# Side-chain replacements in a minibinder against a DUF3126 protein

The surface covered by the binder, on a DUF3126 domain-containing protein from Pseudomonadota, spanned several strands, their adjoining loops and parts of the flanking helices. It combined exposed hydrophobic side chains with both basic and acidic ones.

Target sequence: MKKDELAKLQAYLRKTFGAPSLEVRPQPKKDDMAEVFINGEFVAALYREEDEGEISYQLQMAILDMDLEGV

Starting sequence of the 90-residue binder: SKEELKELYSELMSNPKVEEEINENGEKIYVVSVDVEYEGEVYTLRIPLKEPPENVSKEEIFKKFVKNLRRYGILKNVKSEEEALEAALQ

Backbone model:
Amino acid sequence: MKKDELAKLQAYLRKTFGAPSLEVRPQPKKDDMAEVFINGEFVAALYREEDEGEISYQLQMAILDMDLEGV
Amino acid sequence: SKEELKELYSELMSNPKVEEEINENGEKIYVVSVDVEYEGEVYTLRIPLKEPPENVSKEEIFKKFVKNLRRYGILKNVKSEEEALEAALQ
Repeated sequence: MKKDELAKLQAYLRKTFGAPSLEVRPQPKKDDMAEVFINGEFVAALYREEDEGEISYQLQMAILDMDLEGV
Repeated sequence: SKEELKELYSELMSNPKVEEEINENGEKIYVVSVDVEYEGEVYTLRIPLKEPPENVSKEEIFKKFVKNLRRYGILKNVKSEEEALEAALQ
């Protein structure tokens, strides 16, 4: 994923979730993947998809049972 | 699996990469990384730390990597990071 693409995703997610500390970082081994960090914690993966020239992004946030114990 | 947890622990102990970065607030952070393989694909997992990894226990770093593996869906059937650590040390 390109640098400006990641920056736009970061800005969008920060605004959408109201999370100014949210950071989008590239997955070093996967060009179609990025990682979402909040306050230094990895919380979700981003997957770039392309179908018939249309580009979309899937945000996958796995919520573990242990994540719910701290609320 | 227990074998996967032991491999992660062994890889952590084999001197994972550590890179220094400056965050958006001008603060120095330390990014510890390891490479893992899952279903023929290689992933780089990263743990950003606010202090040098020498000042953080290997157990705590291992637990953070376990959590990342669970969020990726690579590691399943683990009830806690502490359980994963115990399994890795057996």

All structures and effects on binding described here came from computation, not experiment. Each mutant of the binder was made from, and compared with, the best design up to that point, called the reference.

## p.Glu24His and p.Arg71Ile

Glu24, in a binder loop, hydrogen-bonded to target Gln10 and formed a salt bridge with target Arg14. Arg71, in the binder's second helix, paired with target Glu41 and Asp67 and lay against a hydrophobic patch around target Phe42. The double mutant matched the reference in predicted affinity and was not retained.

His24 touched target Ser21, while Ile71 covered target Phe42 through Ala45. The new packing may have offset the lost salt bridges.

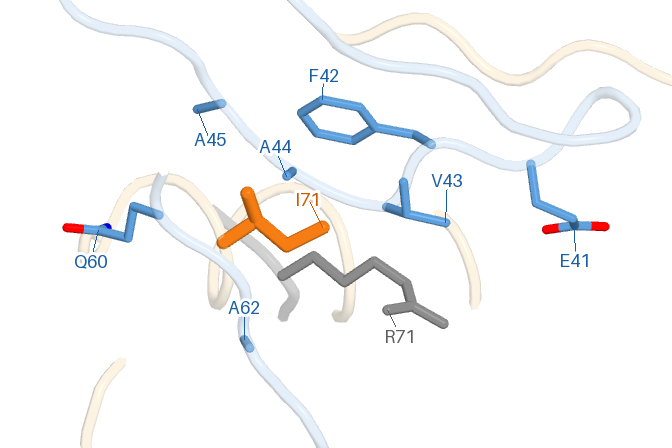
Binder p.Arg71Ile, with the old side chain in gray, the new in orange, and target residues including Glu41, Phe42 and Ala45 in blue. These views use one predicted model apiece and draw its polar contacts as dashes; the text goes by what most predictions agree on, which may be fewer bonds.

## p.Arg71Tyr

Binder Arg71, with its two salt bridges and a hydrogen bond to the backbone of target Phe42, was next changed alone to tyrosine. Following this replacement, the modelled complex was far less stable.

No reliable binding pose emerged. In these surroundings, a rigid ring may have been a poor substitute for a flexible, charged chain.

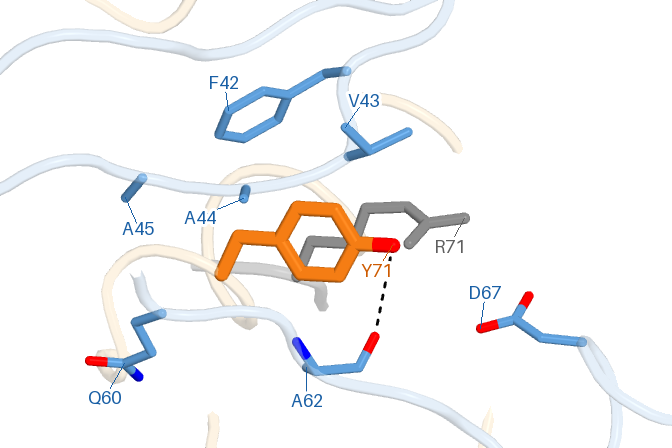
Binder p.Arg71Tyr beside target Phe42, Ala62 and Asp67.

## p.Glu24Arg

Arginine reversed the charge of binder Glu24, the partner of target Gln10 and Arg14. Introducing it was predicted to lower binding.

The mutant could not be placed with confidence, although repulsion from target Arg14 was a plausible cause.

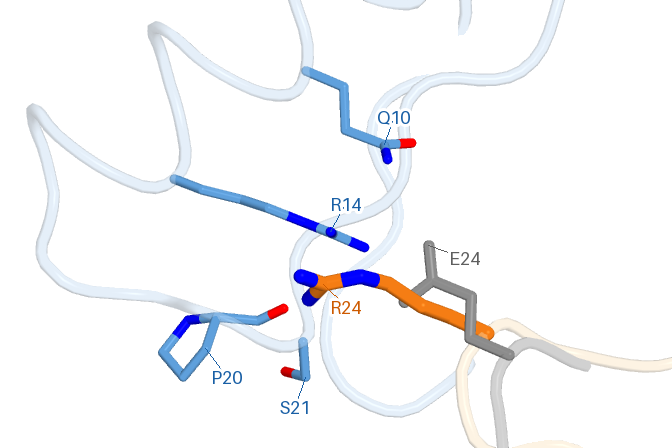
Binder p.Glu24Arg, laid onto the reference pose, near target Gln10 and Arg14.

## p.Pro48Leu

Pro48, in the binder's third strand, rested on target Phe37 and Gly40. Introduced into the reference, p.Pro48Leu produced a gain in predicted binding, and this mutant became the new reference.

Leu48 kept both contacts and also reached target Arg25. The larger hydrophobic side chain probably filled this site better, and leucine generally suits a strand better than proline does.

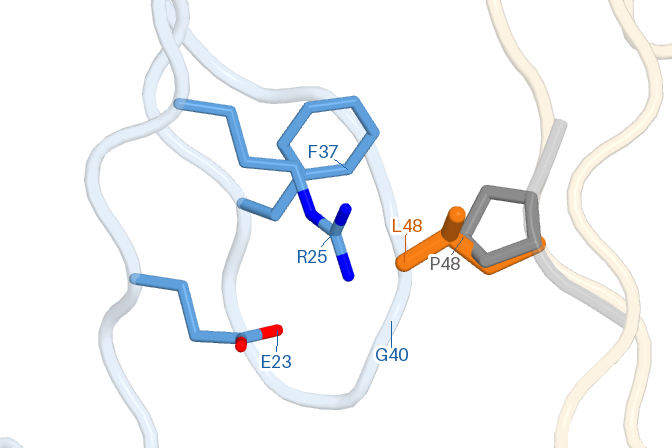
Binder p.Pro48Leu beside target Arg25, Phe37 and Gly40.

## p.Arg71Tyr in the Leu48 background

Tyrosine again replaced binder Arg71, which still paired with target Glu41 and Asp67 and touched target Phe42 and Val43. The mutant showed a loss of predicted affinity.

Tyr71 lay against target Phe42, Val43 and Ala62 but made no polar contact. Packing alone apparently did not repay the lost interactions here.

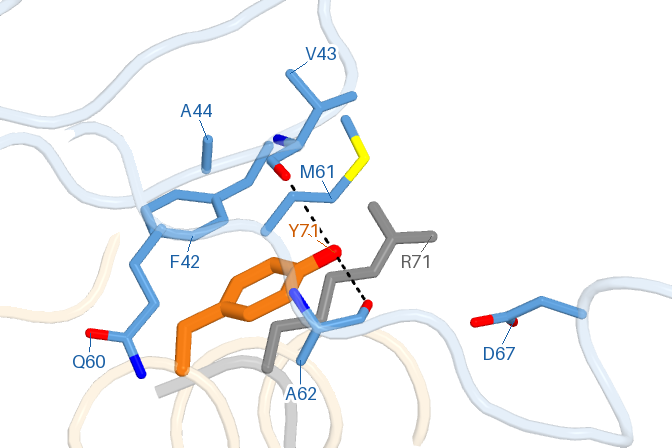
Binder p.Arg71Tyr near target Phe42, Val43, Ala62 and Asp67.

## p.Tyr43Phe

Tyr43, in the binder's third strand, leaned on target Lys30 and Met33. Following its replacement by phenylalanine, the modelled complex was about equally stable, and the reference stood.

Phe43 preserved both contacts, suggesting that the hydroxyl group contributed little.

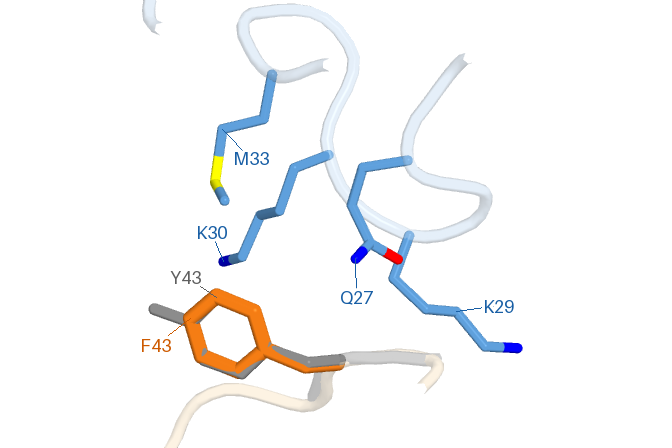
Binder p.Tyr43Phe beside target Lys30 and Met33.

## p.Glu41Lys and p.Arg70Pro

Binder Glu41, in the third strand, paired with target Lys30. Binder Arg70, in the second helix, touched target Leu64 and paired with target Asp65. Introducing lysine and proline, respectively, was predicted to lower binding sharply.

No dependable pose was obtained. Charge repulsion, disruption of the helix by proline, or both could have been responsible.

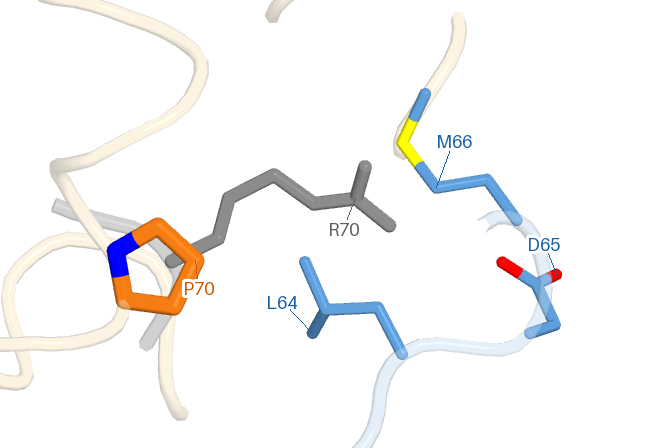
Binder p.Arg70Pro, laid onto the reference pose, near target Leu64, Asp65 and Met66.

## p.Tyr43Gln and p.Leu48Glu

Binder Tyr43 covered target Lys30 and Met33, and binder Leu48 covered target Arg25, Phe37 and Gly40. Introduced into the reference, p.Tyr43Gln and p.Leu48Glu produced a large loss in predicted binding.

The resulting pose was uncertain. Polar side chains presumably suited these packing sites poorly, but their separate effects could not be resolved.

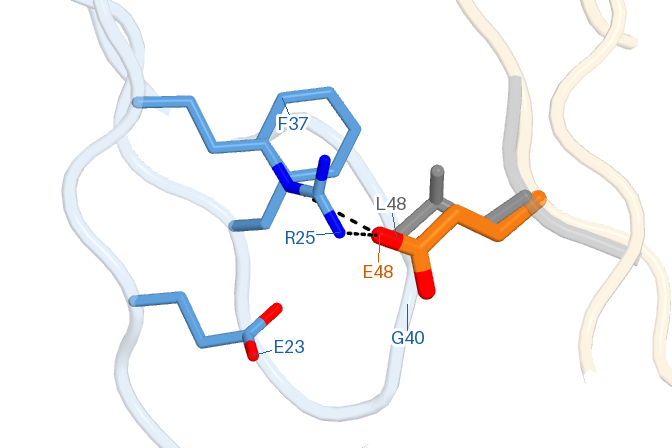
Binder p.Leu48Glu near target Glu23, Arg25 and Phe37.

## p.Lys67Phe

Phenylalanine replaced Lys67, which projected from the binder's second helix to form salt bridges with target Glu41 and Asp67. The mutant had lower predicted affinity.

Phe67 touched target Leu64 instead, and binder Arg71 lost its hydrogen bond to the target backbone. This acidic site seemed to prefer a positive charge to a ring.

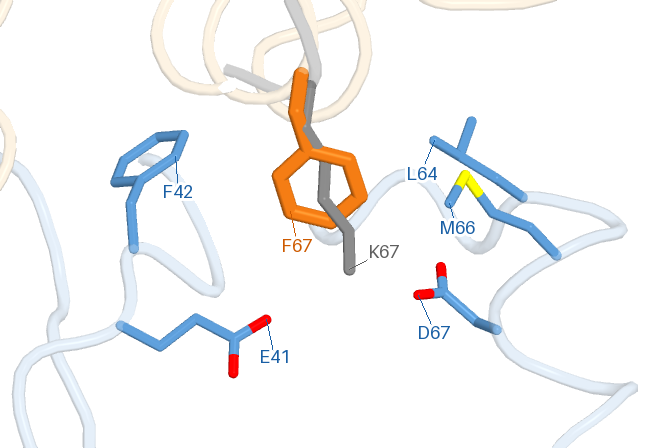
Binder p.Lys67Phe among target Glu41, Leu64 and Asp67.

## p.Leu48Ala and p.Glu81Asn

Alanine replaced binder Leu48 over target Phe37, and asparagine replaced Glu81, which reached target Met66 from the binder's third helix. Following these replacements, the modelled complex was much less stable.

Ala48 only grazed target Gly40, and Asn81 scarcely met target Met66. Loss of the leucine's packing was a likely cause, though the second replacement may have contributed.

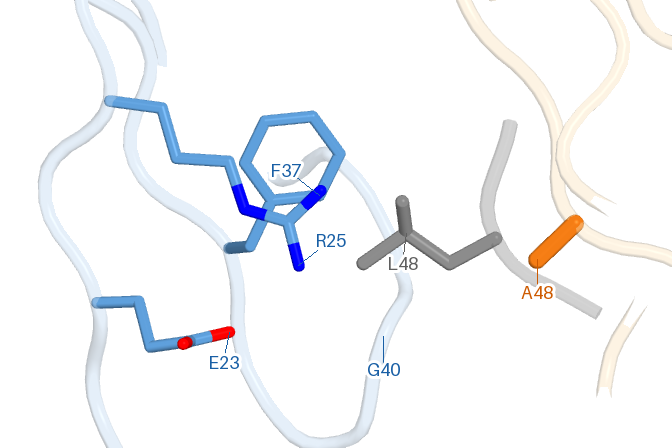
Binder p.Leu48Ala near target Arg25, Phe37 and Gly40.

## p.Glu24Thr and p.Leu48His

Binder Glu24 paired with target Arg14, while binder Leu48 contacted target Arg25, Phe37 and Gly40. Introducing threonine and histidine, respectively, lowered the computed binding.

Thr24 touched target Glu23, and His48 kept target Phe37 and Gly40 but not Arg25. Either the missing salt bridge or the reduced packing could have explained the decline.

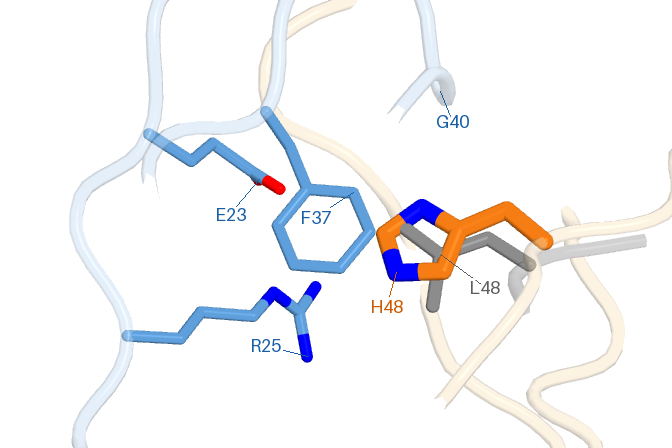
Binder p.Leu48His beside target Arg25, Phe37 and Gly40.

## p.Asp35Asn and p.Tyr43Glu

Asp35, in the binder's second strand, paired with target Lys29, and binder Tyr43 lay on target Lys30 and Met33. Introduced into the reference, p.Asp35Asn and p.Tyr43Glu produced a loss in predicted binding.

Asn35 hardly reached target Lys29. Glu43 paired with target Lys30, but binder Glu41 lost its own bridge to that lysine. The new ion pair thus appeared merely to displace an old one, while the ring's packing was forfeited.

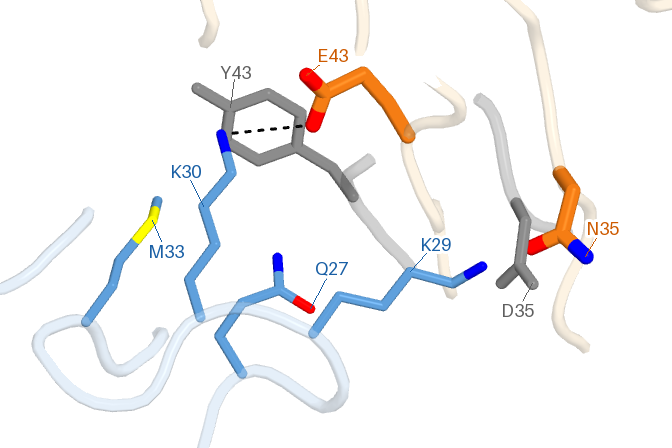
Binder p.Asp35Asn and p.Tyr43Glu near target Lys29, Lys30 and Met33.

## p.Lys2Glu and p.Lys50Ser

Neither Lys2, in the binder's first helix, nor Lys50, in a binder loop, made lasting contact with the target. The mutant bearing Glu2 and Ser50 had about the same predicted affinity and was set aside.

The new residues also formed no stable contacts, which probably explained the result.

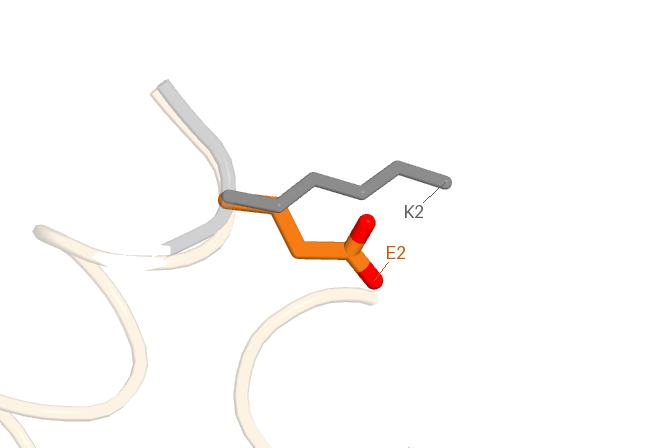
Binder p.Lys2Glu, with no target residue close enough to be drawn.

## p.Glu60Lys

Glu60, in the binder's second helix, had no regular partner on the target. Following its replacement by lysine, the modelled complex was about as stable as before, and the reference was kept.

Lys60 found no partner either, suggesting that charge mattered little at this position.

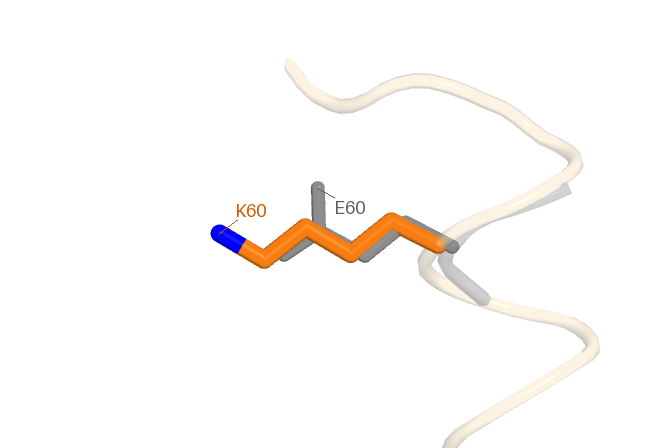
Binder p.Glu60Lys, with no target residue near enough to show.

## p.Arg46His and p.Leu69Ser

Arg46, in the binder's third strand, paired with target Glu35, hydrogen-bonded to the backbone of target Pro26, and touched target Pro28 and the like-charged Arg25. Binder Leu69, in the second helix, lacked a persistent target contact. Introducing His46 and Ser69 left predicted binding essentially intact, and neither was carried forward.

His46 touched target Pro28 and hydrogen-bonded to target Glu35. Relief of repulsion may have balanced the lost salt bridge.

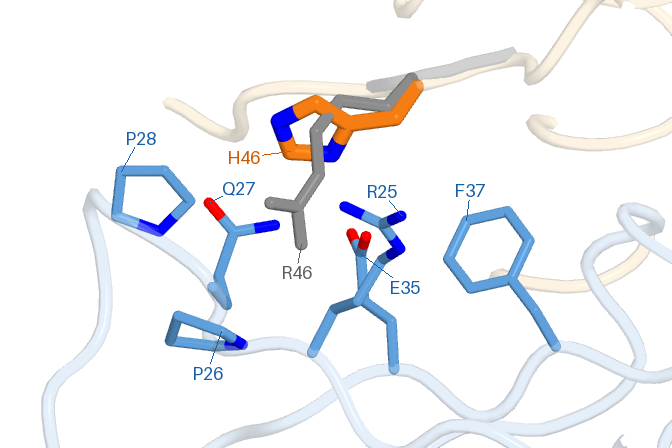
Binder p.Arg46His among target Arg25, Pro28 and Glu35.

## p.Tyr72Asn

Tyr72, in the binder's second helix, hydrogen-bonded to target Gln27 and Glu35 and lay against target Met33 and Phe42. Introduced into the reference, p.Tyr72Asn produced no net change in predicted binding and was not adopted.

Asn72 retained only the contact with target Phe42. The contacts did not explain this tolerance.

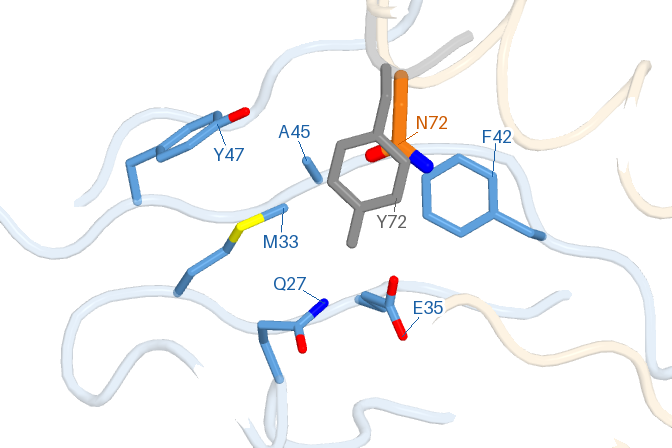
Binder p.Tyr72Asn near target Gln27, Met33, Glu35 and Phe42.

## p.Glu24Lys

Lysine replaced binder Glu24, the salt-bridge partner of target Arg14. The mutant lost predicted affinity.

Lys24 placed its positive charge near that arginine. Together with the earlier p.Glu24Arg result, this pointed to electrostatic repulsion.

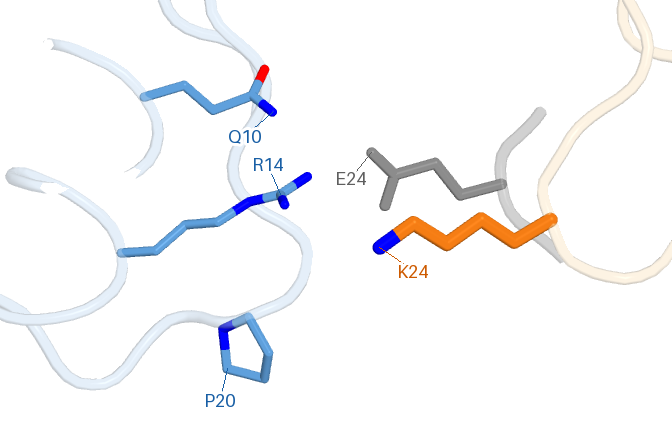
Binder p.Glu24Lys near target Gln10, Arg14 and Pro20.

## p.Arg46Thr and p.Arg70Met

Threonine replaced binder Arg46, which paired with target Glu35 but lay close to target Arg25. Methionine replaced binder Arg70, the partner of target Leu64 and Asp65. Following both replacements, the modelled complex was more stable, and the mutant became the reference.

Thr46, a residue well suited to strands, met target Phe37, while Met70 lay across target Leu64 and Met66. Added nonpolar packing and reduced repulsion probably outweighed the lost salt bridges, although neither replacement was tested alone.

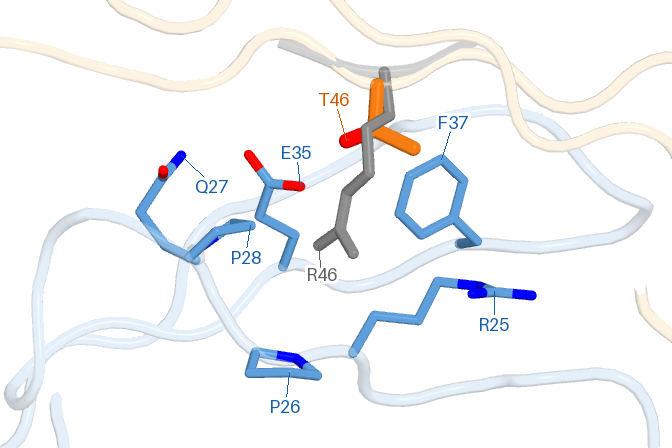
Binder p.Arg46Thr beside target Arg25, Glu35 and Phe37.

## p.Asn68Ile and p.Arg71Tyr

Asn68, in the binder's second helix, touched target Phe42. Binder Arg71 now contacted target Phe42, Asp67 and the Ala62 backbone, but no longer target Glu41. Introducing Ile68 and Tyr71 was predicted to raise binding, and both were kept.

Ile68 rested on target Phe42. Tyr71 packed against target Phe42, Ala62, Leu64 and Asp67 and hydrogen-bonded to that aspartate, while binder Lys64 took over the bridge to target Glu41 from binder Lys67. Since tyrosine had twice been unfavorable, its fit may have depended on Ile68 or the preceding replacements. Alternatively, Ile68 may have supplied the gain.

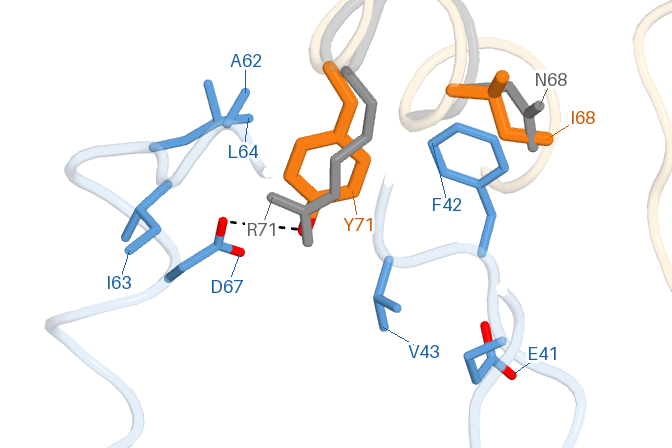
Binder p.Asn68Ile and p.Arg71Tyr among target Phe42, Ala62, Leu64 and Asp67.

## The resulting design

The best design carried p.Arg46Thr, p.Pro48Leu, p.Asn68Ile, p.Arg70Met and p.Arg71Tyr. Its predicted binding was far better than that of the starting design, and its interface was modelled with confidence.

Final binder sequence: SKEELKELYSELMSNPKVEEEINENGEKIYVVSVDVEYEGEVYTLTILLKEPPENVSKEEIFKKFVKILMYYGILKNVKSEEEALEAALQ

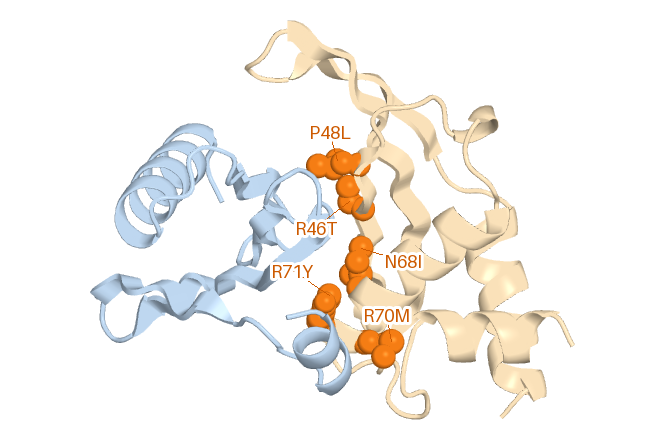
The final complex, with the target in pale blue, the binder in pale orange and the side chains that differ from the start as orange spheres.

## What the predictions favored

The predictions favored two hydrophobic contact areas bordered by complementary charges. On the binder's third strand, the clearest preference was for leucine at position 48, over target Phe37. Either tyrosine or phenylalanine served at binder position 43, against target Lys30 and Met33. On the second helix, binder Ile68, Met70 and Tyr71 together covered target Phe42, Leu64 and Met66. These were supported only in pairs: Met70 with the small, neutral Thr46, and Tyr71 with Ile68.

At the borders, the predictions favored glutamate at binder position 24, facing target Arg14, and lysine at binder position 67, facing target Asp67. Evidence for acidic residues at binder positions 35 and 41, opposite target Lys29 and Lys30, came only from double mutants.

The binder changes to avoid, by these predictions, were a positive charge at position 24, phenylalanine at 67, and tyrosine at 71 without the accompanying replacements. Small or polar residues at 48, glutamine or glutamate at 43, and proline at 70 were also suspect, since every double mutant containing one was predicted to bind more weakly.